The target was the ECF RNA polymerase sigma factor SigW from Paenibacillus.

Target sequence: MEYLKQMVAVNEASTVLSDLMESFGQDVWNYAFFLTKRKDAADDISQDVFLRAFKHWNDFQGRSSVKTWLFTITRNLSLNYLKSPFMTRVSLTGWITSKQTEPSAETEFMDAAAVSQIWKYVMELPPKYREVLILESHYQLPRKEMAELLGISEGTIKSRLHRARARMEKMLKGEDVQ

Starting minibinder sequence: MNEIQRFLDDLEESARRNPEKFGRAQEAILATLRRLMRAGLTTWEELYAYVATLPEEDQRLFIRVAFNYYMDKQ

Structure prediction before any mutation:
């Protein structure tokens, strides 16, 4: 009986996994990149997200959208990456050992002046403010789903959005950010 | 000819280019997939049902290749 339930569960994931990758692959990759600021981390994390979605599809009970569920997995893996001893040591020294990092990646995606400048300002926000701003403005998640994803109240989301927007306004108006 | 056949061809090419990632166990999995495909088991459901029976490290390899395949199509 137990193995039959697992075979049915795997078959259900098998019918949707290709659609999940095709529909949400880029969004998952982008969110991992926004959290980690590294292309190689975003590659690894996004691949692991879909492995976990494949294995745990039957744990998804439809309490949120599929997109929000995938973002929950993405966020958990990204935060674990940022807590790793390698990333902790790199963060303390400001050094990444093997590759051109923030300056080169920033240069590549800052080609268009206005678009580059907005994304540059977004990436300069503290992570908690950047995250609520991106989730609402770019991914358009409802605040109830944001609250579930982030594990905070809707009131805290409202406060963080207010602060994020205030910081963005200062940066856009010419930068008396403190 | 179909999307699954192209995926399997790409996986075999990746195995040729990265032999250190494709040891004897992984080669046996690829040979099994070719045999299943010749027997007419060529749907995504059948492919992923087989992948679910593998050890986790092999599942991770196939998911990585599948994800990169879809990302390259976009």
């Amino acid at each position: 009986m137990e193995y039959l339930k697992q075979m049915v569960a795997v078959n259900e994931a098998s019918t949707v996994l290709s659609d999940l990758m095709e529909s949400f692959g880029q969004d998952v990759w982008n969110y991992a990149f926004f959290l980690t600021k590294r292309k190689d981390a975003a590659d690894d994390i996004s691949q692991d997200v879909f492995l976990r979605a494949f294995k745990h599809w039957n744990d998804f009970q439809g309490r949120s959208s599929v997109k929000t569920w995938l973002f929950t997995i993405t966020r958990n893996l990204s935060l674990n990456y940022l807590k790793s001893p390698f990333m902790t040591r790199v963060s303390l020294t400001g050094w990444i050992t093997s590759k051109q990092t923030e300056p080169s990646a920033e240069t590549e995606f800052m080609d268009a002046a206005a678009v580059s400048q907005i994304w540059k300002y977004v990436m300069e926000l503290p992570p908690k403010y950047r995250e609520v701003l991106i989730l609402e403005s770019h991914y358009q998640l409802p605040r109830k789903e944001m609250a579930e994803l982030l594990g905070i109240s809707e009131g805290t989301i409202k406060s963080r959005l207010h602060r994020a927007r205030a910081r963005m306004e200062k940066m856009l108006k010419g930068e008396d950010v403190q | 000819m179909n999307e699954i056949q192209r995926f399997l061809d790409d996986l075999e090419e990746s195995a040729r280019r990265n032999p250190e990632k494709f040891g004897r166990a992984q080669e046996a999995i690829l040979a099994t997939l070719r045999r299943l495909m010749r027997a007419g088991l060529t749907t995504w459901e059948e492919l992923y049902a087989y992948v679910a029976t593998l050890p986790e490290e092999d599942q991770r390899l196939f998911i990585r290749v599948a994800f990169n395949y879809y990302m390259d199509k976009q």

All structures and binding effects were predicted by computation, and none was measured.

Variant 1 introduced Ile63Val and Gln74His into the binder and was predicted to destabilize the complex relative to the starting design. Binder Ile63, in helix 4, had rested against target Met21, Phe50, Leu51 and Phe54, while the terminal Gln74 had hydrogen-bonded to the backbone of target Glu22. The variant could not be placed reliably, so its contacts were unknown. Valine, one carbon shorter, may have underfilled the hydrophobic patch.

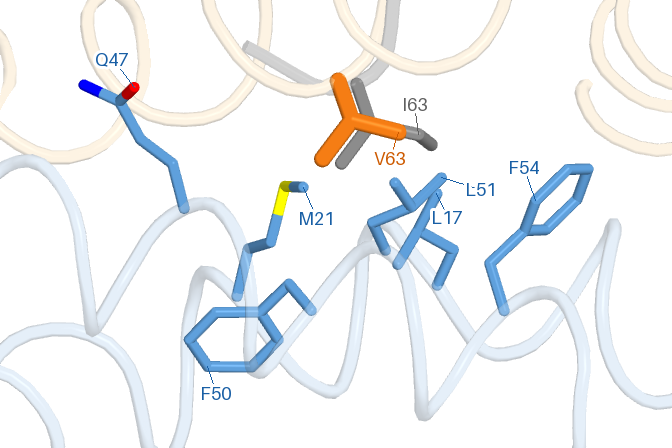
Ile63Val near target Met21, Phe50, Leu51 and Phe54, with the old side chain in gray, the new one in orange and target residues in blue. Only one of the repeated predictions is pictured each time, with dashes for its possible hydrogen bonds; the text goes by what most predictions agree on, which may be fewer bonds.

Under Ala52Glu and Arg60Tyr (variant 2), the modelled interface became weaker. Binder Ala52, in helix 3, had touched target Val10 and Phe54, and Arg60, in helix 4, had formed a salt bridge with target Asp48 and lain against Leu51. No dependable pose emerged. A carboxylate beside nonpolar residues could have been costly, although its effect was not separable from that of the tyrosine.

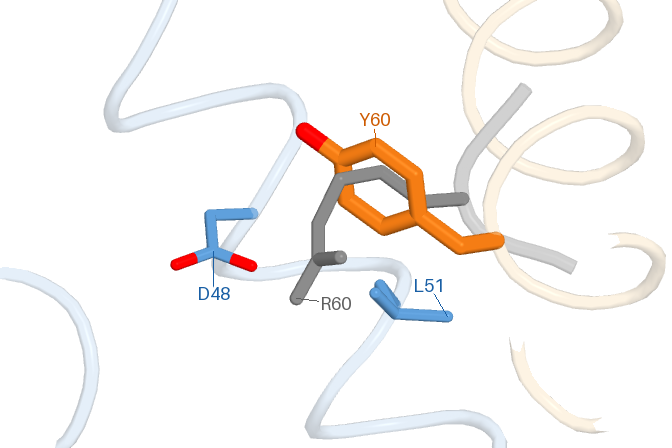
Arg60Tyr near target Asp48 and Leu51, with the variant overlaid on the earlier pose.

Ala66Pro and Phe67Tyr (variant 3) presumably made the binder inferior to the starting design. Both original residues had contacted target Met21, and Phe67 had also reached target Gly25, Ser46, Gln47 and Phe50. The binding mode became uncertain. Proline lacks a backbone amide hydrogen and may have disrupted helix 4, while the tyrosine hydroxyl may have been hard to accommodate.

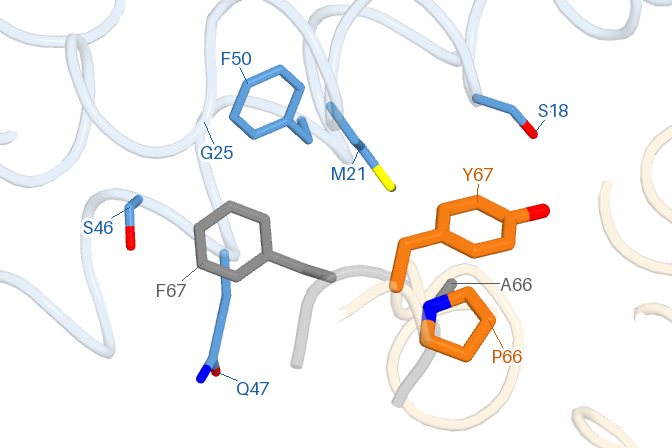
Phe67Tyr and Ala66Pro near target Met21, Gln47 and Phe50, with the variant overlaid on the earlier pose.

Arg60Leu with Asn68Glu (variant 4) was computed to destabilize the complex. These substitutions replaced the helix 4 residues that had paired with target Asp48 and hydrogen-bonded to target Gln47, respectively, and left no trustworthy pose. Together they made the binder more negative near an acidic part of the target, a possible but unconfirmed cause.

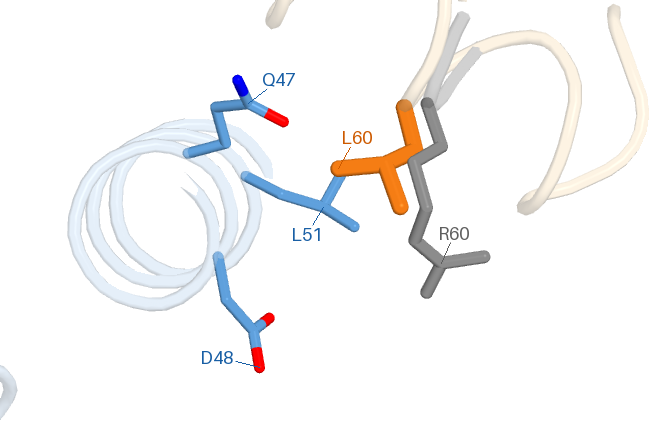
Arg60Leu near target Gln47, Asp48 and Leu51.

With Gln59Lys and Ile63Phe (variant 5), the interface was predicted to be weaker. Binder Gln59 had only grazed target Leu51, Phe54 and Lys55, whereas Ile63 had been seated in the hydrophobic patch. Although the new arrangement was unresolved, a rigid ring may have crowded that patch, or the added lysine may have been repelled by target Lys55.

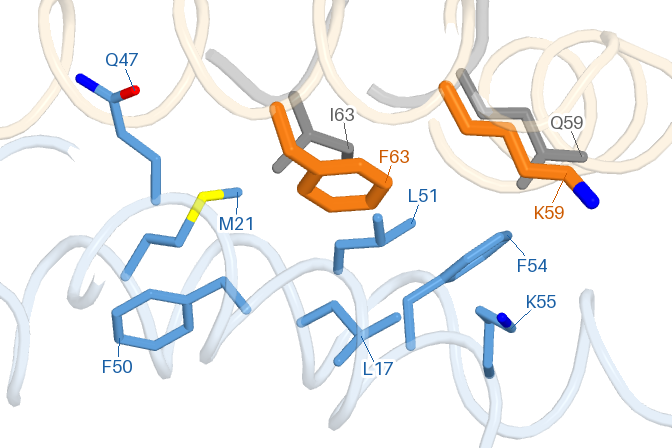
Ile63Phe and Gln59Lys near target Met21, Phe50, Leu51, Phe54 and Lys55.

Glu45Leu and Ile63Val (variant 6) yielded a binder expected to be inferior to the starting design. Binder Glu45, in helix 3, had leaned on target Thr15, and no convincing pose was obtained for its replacement. Valine at position 63 had now accompanied a loss with two different partners, suggesting that isoleucine better fitted the surface around target Leu51 and Phe54.

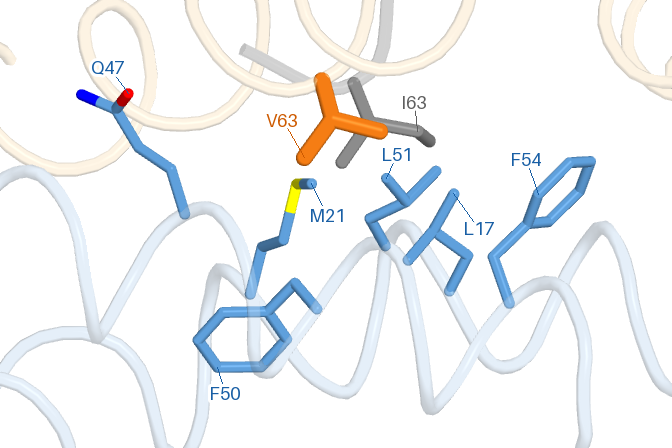
Ile63Val near target Leu17, Met21, Phe50, Leu51 and Phe54.

Arg60Phe and Gln74Lys (variant 7) destabilized the predicted complex. The original residues had engaged target Asp48 and the backbone of target Glu22, and the variant had no well-defined placement. Because position 60 had always changed alongside another residue, these losses did not establish that its salt bridge was needed. The starting design remained the best design so far.

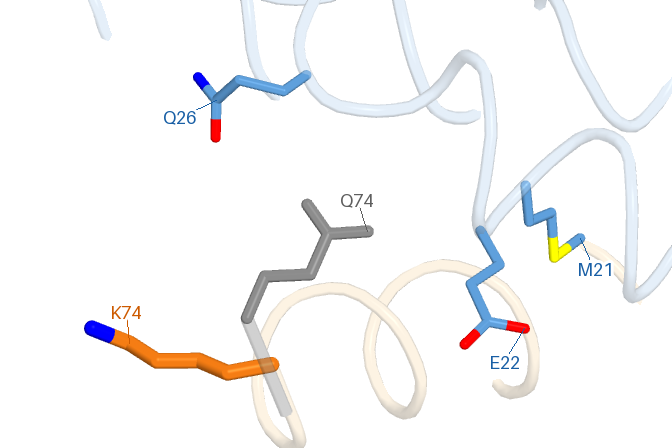
Gln74Lys near target Met21, Glu22 and Gln26, with the variant overlaid on the earlier pose.

Under Asp9Asn and Tyr70Phe (variant 8), the modelled interface became much stronger. Binder position 9, in helix 1, had no persistent target contact before or after. In helix 4, Phe70 kept the tyrosine's contacts with target Ser18, Met21 and Glu22 but gave up its hydrogen bond to Ser18. The pose shifted, binder Tyr48 took up a hydrogen bond to that serine, and binder Glu56 lost its salt bridge with target Lys55. Removing the hydroxyl may have let the ring settle more favorably, although Asn9 could have contributed indirectly. Both substitutions were carried forward.

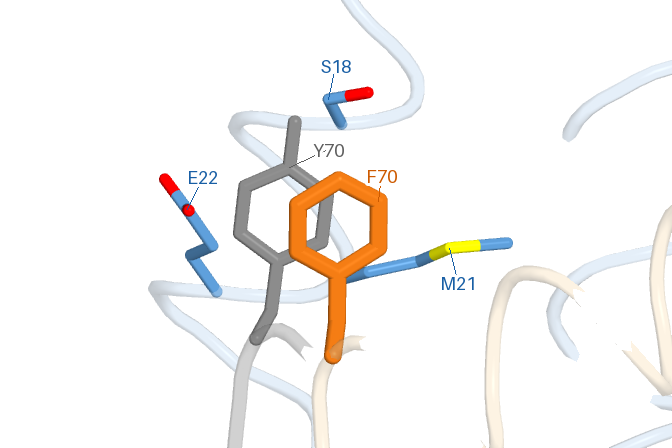
Tyr70Phe near target Ser18, Met21 and Glu22, with the previous binder overlaid on the new pose.

Ala39Gly and Tyr48Ala (variant 9) presumably made the binder far inferior to the best design so far. Binder Ala39, in helix 2, had merely brushed target Met1 and Leu4, but Tyr48, in helix 3, had covered target Ser14, Leu17, Ser18 and Phe54. No reliable pose remained. Reducing that broad ring to a methyl group was the likelier cause, though glycine may also have loosened helix 2.

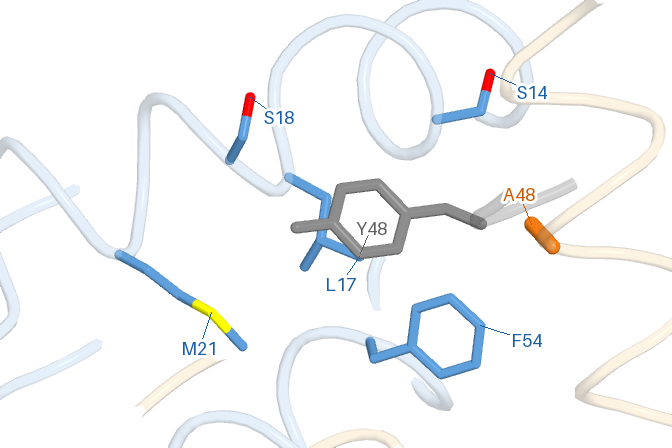
Tyr48Ala near target Ser14, Leu17, Ser18 and Phe54.

Lys21Glu and Glu27Ala (variant 10) were predicted to destabilize the complex greatly. Binder Lys21, in a loop, had lain against target Trp95, whereas Glu27, in helix 2, had no consistent target contact. The variant's position was indeterminate. Lysine can suit an indole ring through its long aliphatic stem and positive charge, but this peripheral contact did not readily explain so large a loss.

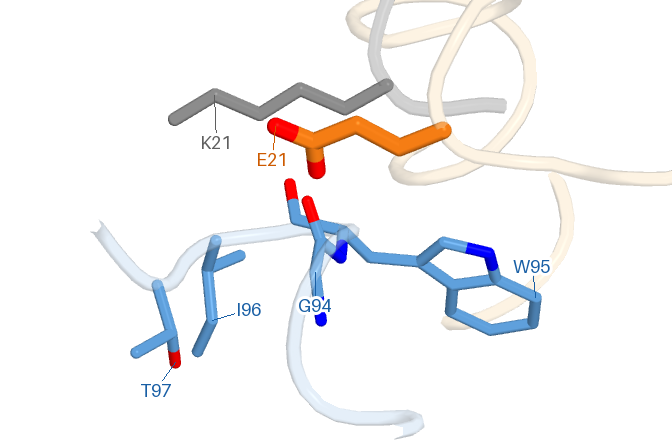
Lys21Glu near target Trp95 and Ile96, with the variant overlaid on the earlier pose.

With Ser14Tyr and Phe70Tyr (variant 11), the computed interface became weaker. Binder Ser14, in helix 1, had skimmed target Trp95 and Ile96, and its replacement found no lasting contact. Tyr70 still touched target Ser18, Met21 and Glu22 but did not regain its hydrogen bond. In the shifted pose, the bridge from binder Glu56 to target Lys55 returned, while binder Glu45 left target Ser14 and Thr15, and Tyr48 traded packing against target Ser18 for a hydrogen bond to its backbone. Together with variant 8, this suggested a preference for phenylalanine at position 70.

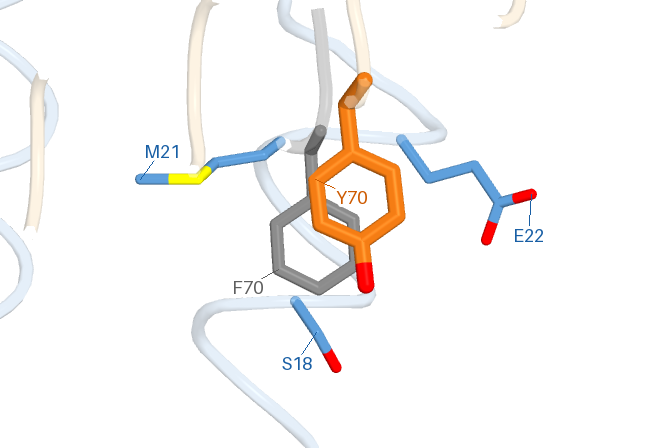
Phe70Tyr near target Ser18, Met21 and Glu22.

Glu45His and Tyr48Thr (variant 12) gave a binder expected to be far inferior to the best design so far. His45 stayed against target Thr15 and made a backbone hydrogen bond with target Ser14. Thr48 also bonded to Ser14, but could not reach target Leu17, Ser18 or Phe54 as the tyrosine had. Elsewhere, binder Ile63 and Met71 gained nonpolar contacts, and Asn68 lost its bond to target Gln47. The new hydrogen bonds apparently could not replace the surface buried by an aromatic ring.

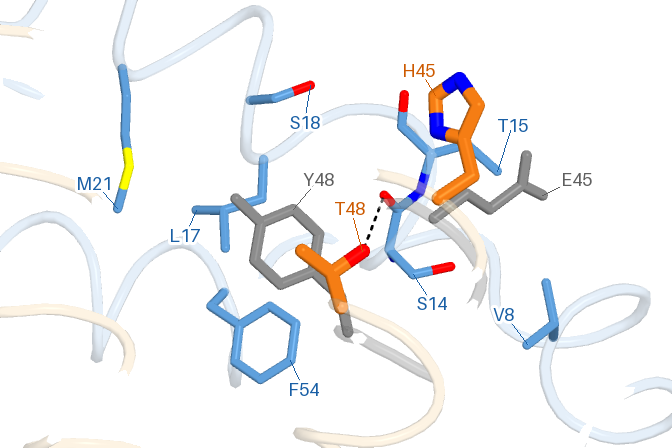
Tyr48Thr and Glu45His near target Ser14, Thr15, Leu17, Ser18 and Phe54.

Tyr48Phe and Ala49Ser (variant 13) were predicted to stabilize the complex. Phe48 retained contact with target Ser14, Leu17 and Ser18, while losing the hydrogen bond to Ser18 and the contact with Phe54. Binder Ala49 had touched target Val8, whereas Ser49 hydrogen-bonded to target Ser14, and binder Met71 now met target Trp29. The ring at position 48 thus appeared to matter more than its hydroxyl, although the gain could not be assigned to either substitution. Both were kept in the new best design so far.

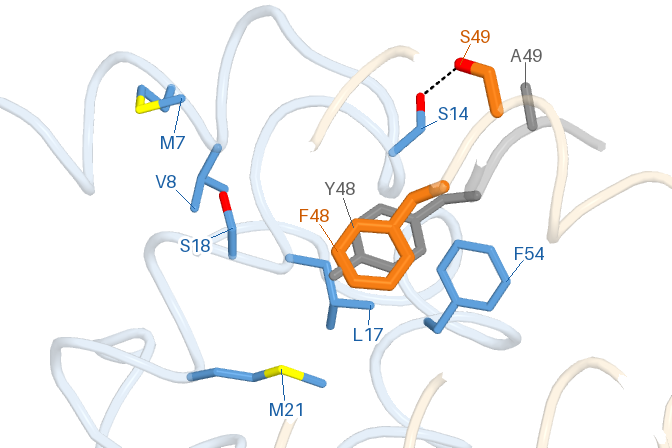
Tyr48Phe and Ala49Ser near target Val8, Ser14, Leu17, Ser18 and Phe54.

Under Glu45Gln and Phe67Ile (variant 14), the modelled interface became weaker. Gln45 preserved the contacts with target Ser14 and Thr15. Ile67 held on to target Met21 and Phe50 but no longer reached Gly25, Ser46 or Gln47. As the pose shifted, binder Phe48 replaced Val51 against target Phe54, and binder Asn68 lost its bond to target Gln47. A branched aliphatic side chain probably could not span the site as the flat ring had.

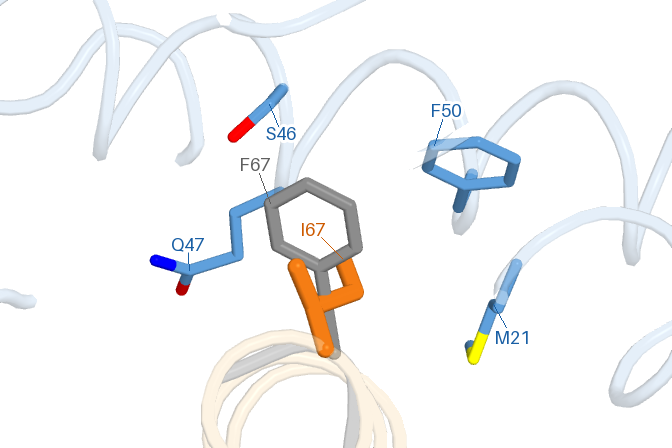
Phe67Ile near target Met21, Ser46, Gln47 and Phe50, with the previous binder overlaid on the new pose.

Phe48Gln and Ala52Leu (variant 15) presumably made the binder far inferior to the best design so far. Phe48 had covered target Ser14, Leu17 and Ser18, and Ala52 had abutted target Phe54. No credible pose was found. As with alanine and threonine, a nonaromatic residue at position 48 accompanied a large loss, though leucine may also have been too bulky at position 52.

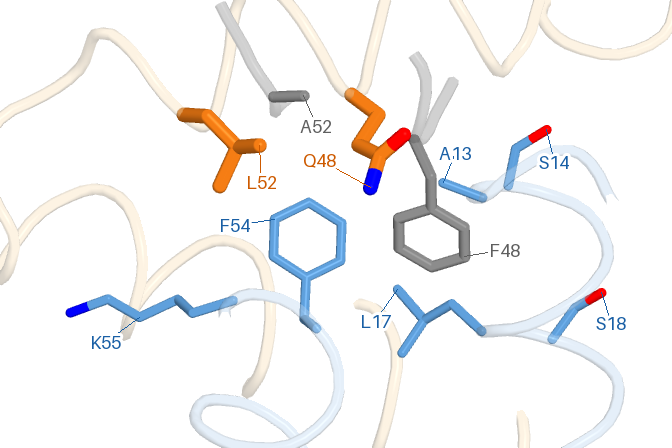
Phe48Gln and Ala52Leu near target Ser14, Leu17, Ser18 and Phe54.

Arg64His and Val65Ser (variant 16) stabilized the predicted complex. In helix 4, Arg64 had touched and hydrogen-bonded to target Gln47, whereas His64 lay against Gln47 and bonded to target Asp48. Ser65 gave up the valine's contact with target Ile96. The pose moved, separating binder Val51 from target Phe54 and binder Ile63 from target Phe50. The compact imidazole may have suited this polar edge, but the contacts did not clearly account for the gain. Both substitutions were carried forward.

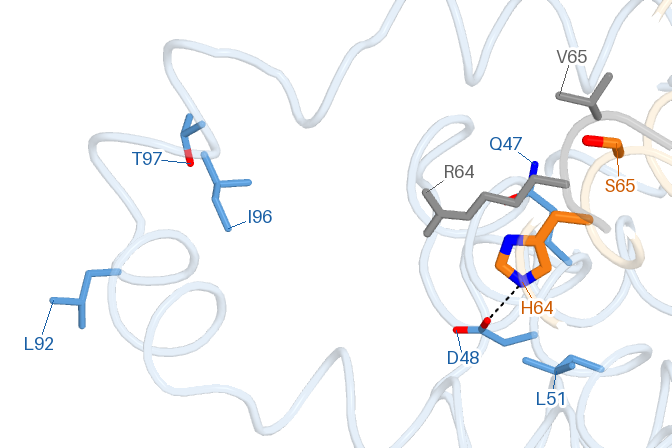
Arg64His and Val65Ser near target Gln47, Asp48 and Ile96.

With Glu46Asp and His64Tyr (variant 17), the computed interface became neither stronger nor weaker. Binder position 46, in helix 3, stayed clear of any sustained target contact. Tyr64 lay across target Gln47, Asp48 and Leu51 without the histidine's hydrogen bond, and binder Arg60 lost its salt bridge with Asp48. Broader packing may have offset the missing polar interactions. Neither substitution was adopted.

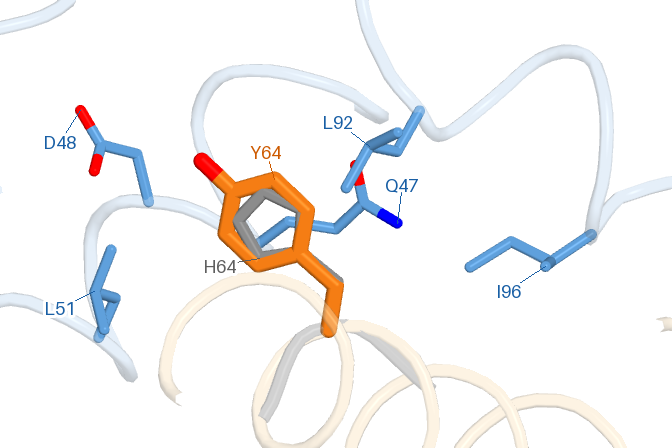
His64Tyr near target Gln47, Asp48 and Leu51, with the previous binder overlaid on the new pose.

Glu45His and Arg60Glu (variant 18) left the binder presumably on par with the best design so far. His45 kept the contacts with target Ser14 and Thr15 and added a hydrogen bond to the Thr15 backbone. Glu60 still touched target Leu51 but put a negative charge near target Asp48, and binder Thr53 lost contact with target Met7. Either the salt bridge contributed little in this design or histidine compensated for its loss. The tolerance of His45 also pointed to Tyr48Thr as the main liability in variant 12. Neither substitution was retained.

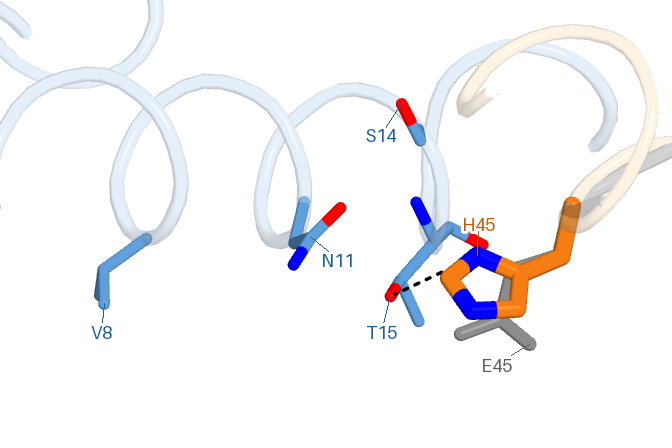
Glu45His near target Ser14 and Thr15.

The best design overall was variant 16, which carried Asp9Asn, Tyr48Phe, Ala49Ser, Arg64His, Val65Ser and Tyr70Phe. It had a confidently modelled interface and was predicted to bind far better than the starting design.

Final sequence: MNEIQRFLNDLEESARRNPEKFGRAQEAILATLRRLMRAGLTTWEELFSYVATLPEEDQRLFIHSAFNYFMDKQ

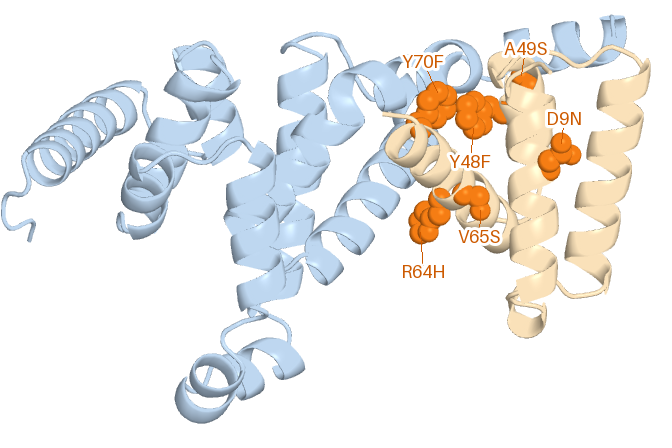
The final complex, with the target in pale blue, the binder in pale orange and side chains differing from the start as orange spheres.

Overall, the predictions favored nonpolar coverage of the target's helical surface by binder helices 3 and 4, although every inference rested on paired substitutions. Position 48 called for an aromatic ring over target Ser14, Leu17, Ser18 and Met21. Phenylalanine was preferred at position 67, between target Met21, Gln47 and Phe50, and at position 70, against target Ser18, Met21 and Glu22. Isoleucine suited position 63 beside target Leu17, Leu51 and Phe54. Small alanines remained at positions 52 and 66, while Met71 extended the interface to target Trp29.

The polar rim appeared more permissive. Binder Glu56, Arg60 and Asn68 engaged target Lys55, Asp48 and Gln47, respectively, yet the Arg60 bridge could be lost without a net predicted cost. Position 64 accepted histidine or tyrosine, and position 45 glutamate or histidine. The predictions argued against removing the rings at positions 48 and 67, resizing Ile63, enlarging Ala52 or placing proline in helix 4, and, less clearly, against reversing the charge of binder Lys21.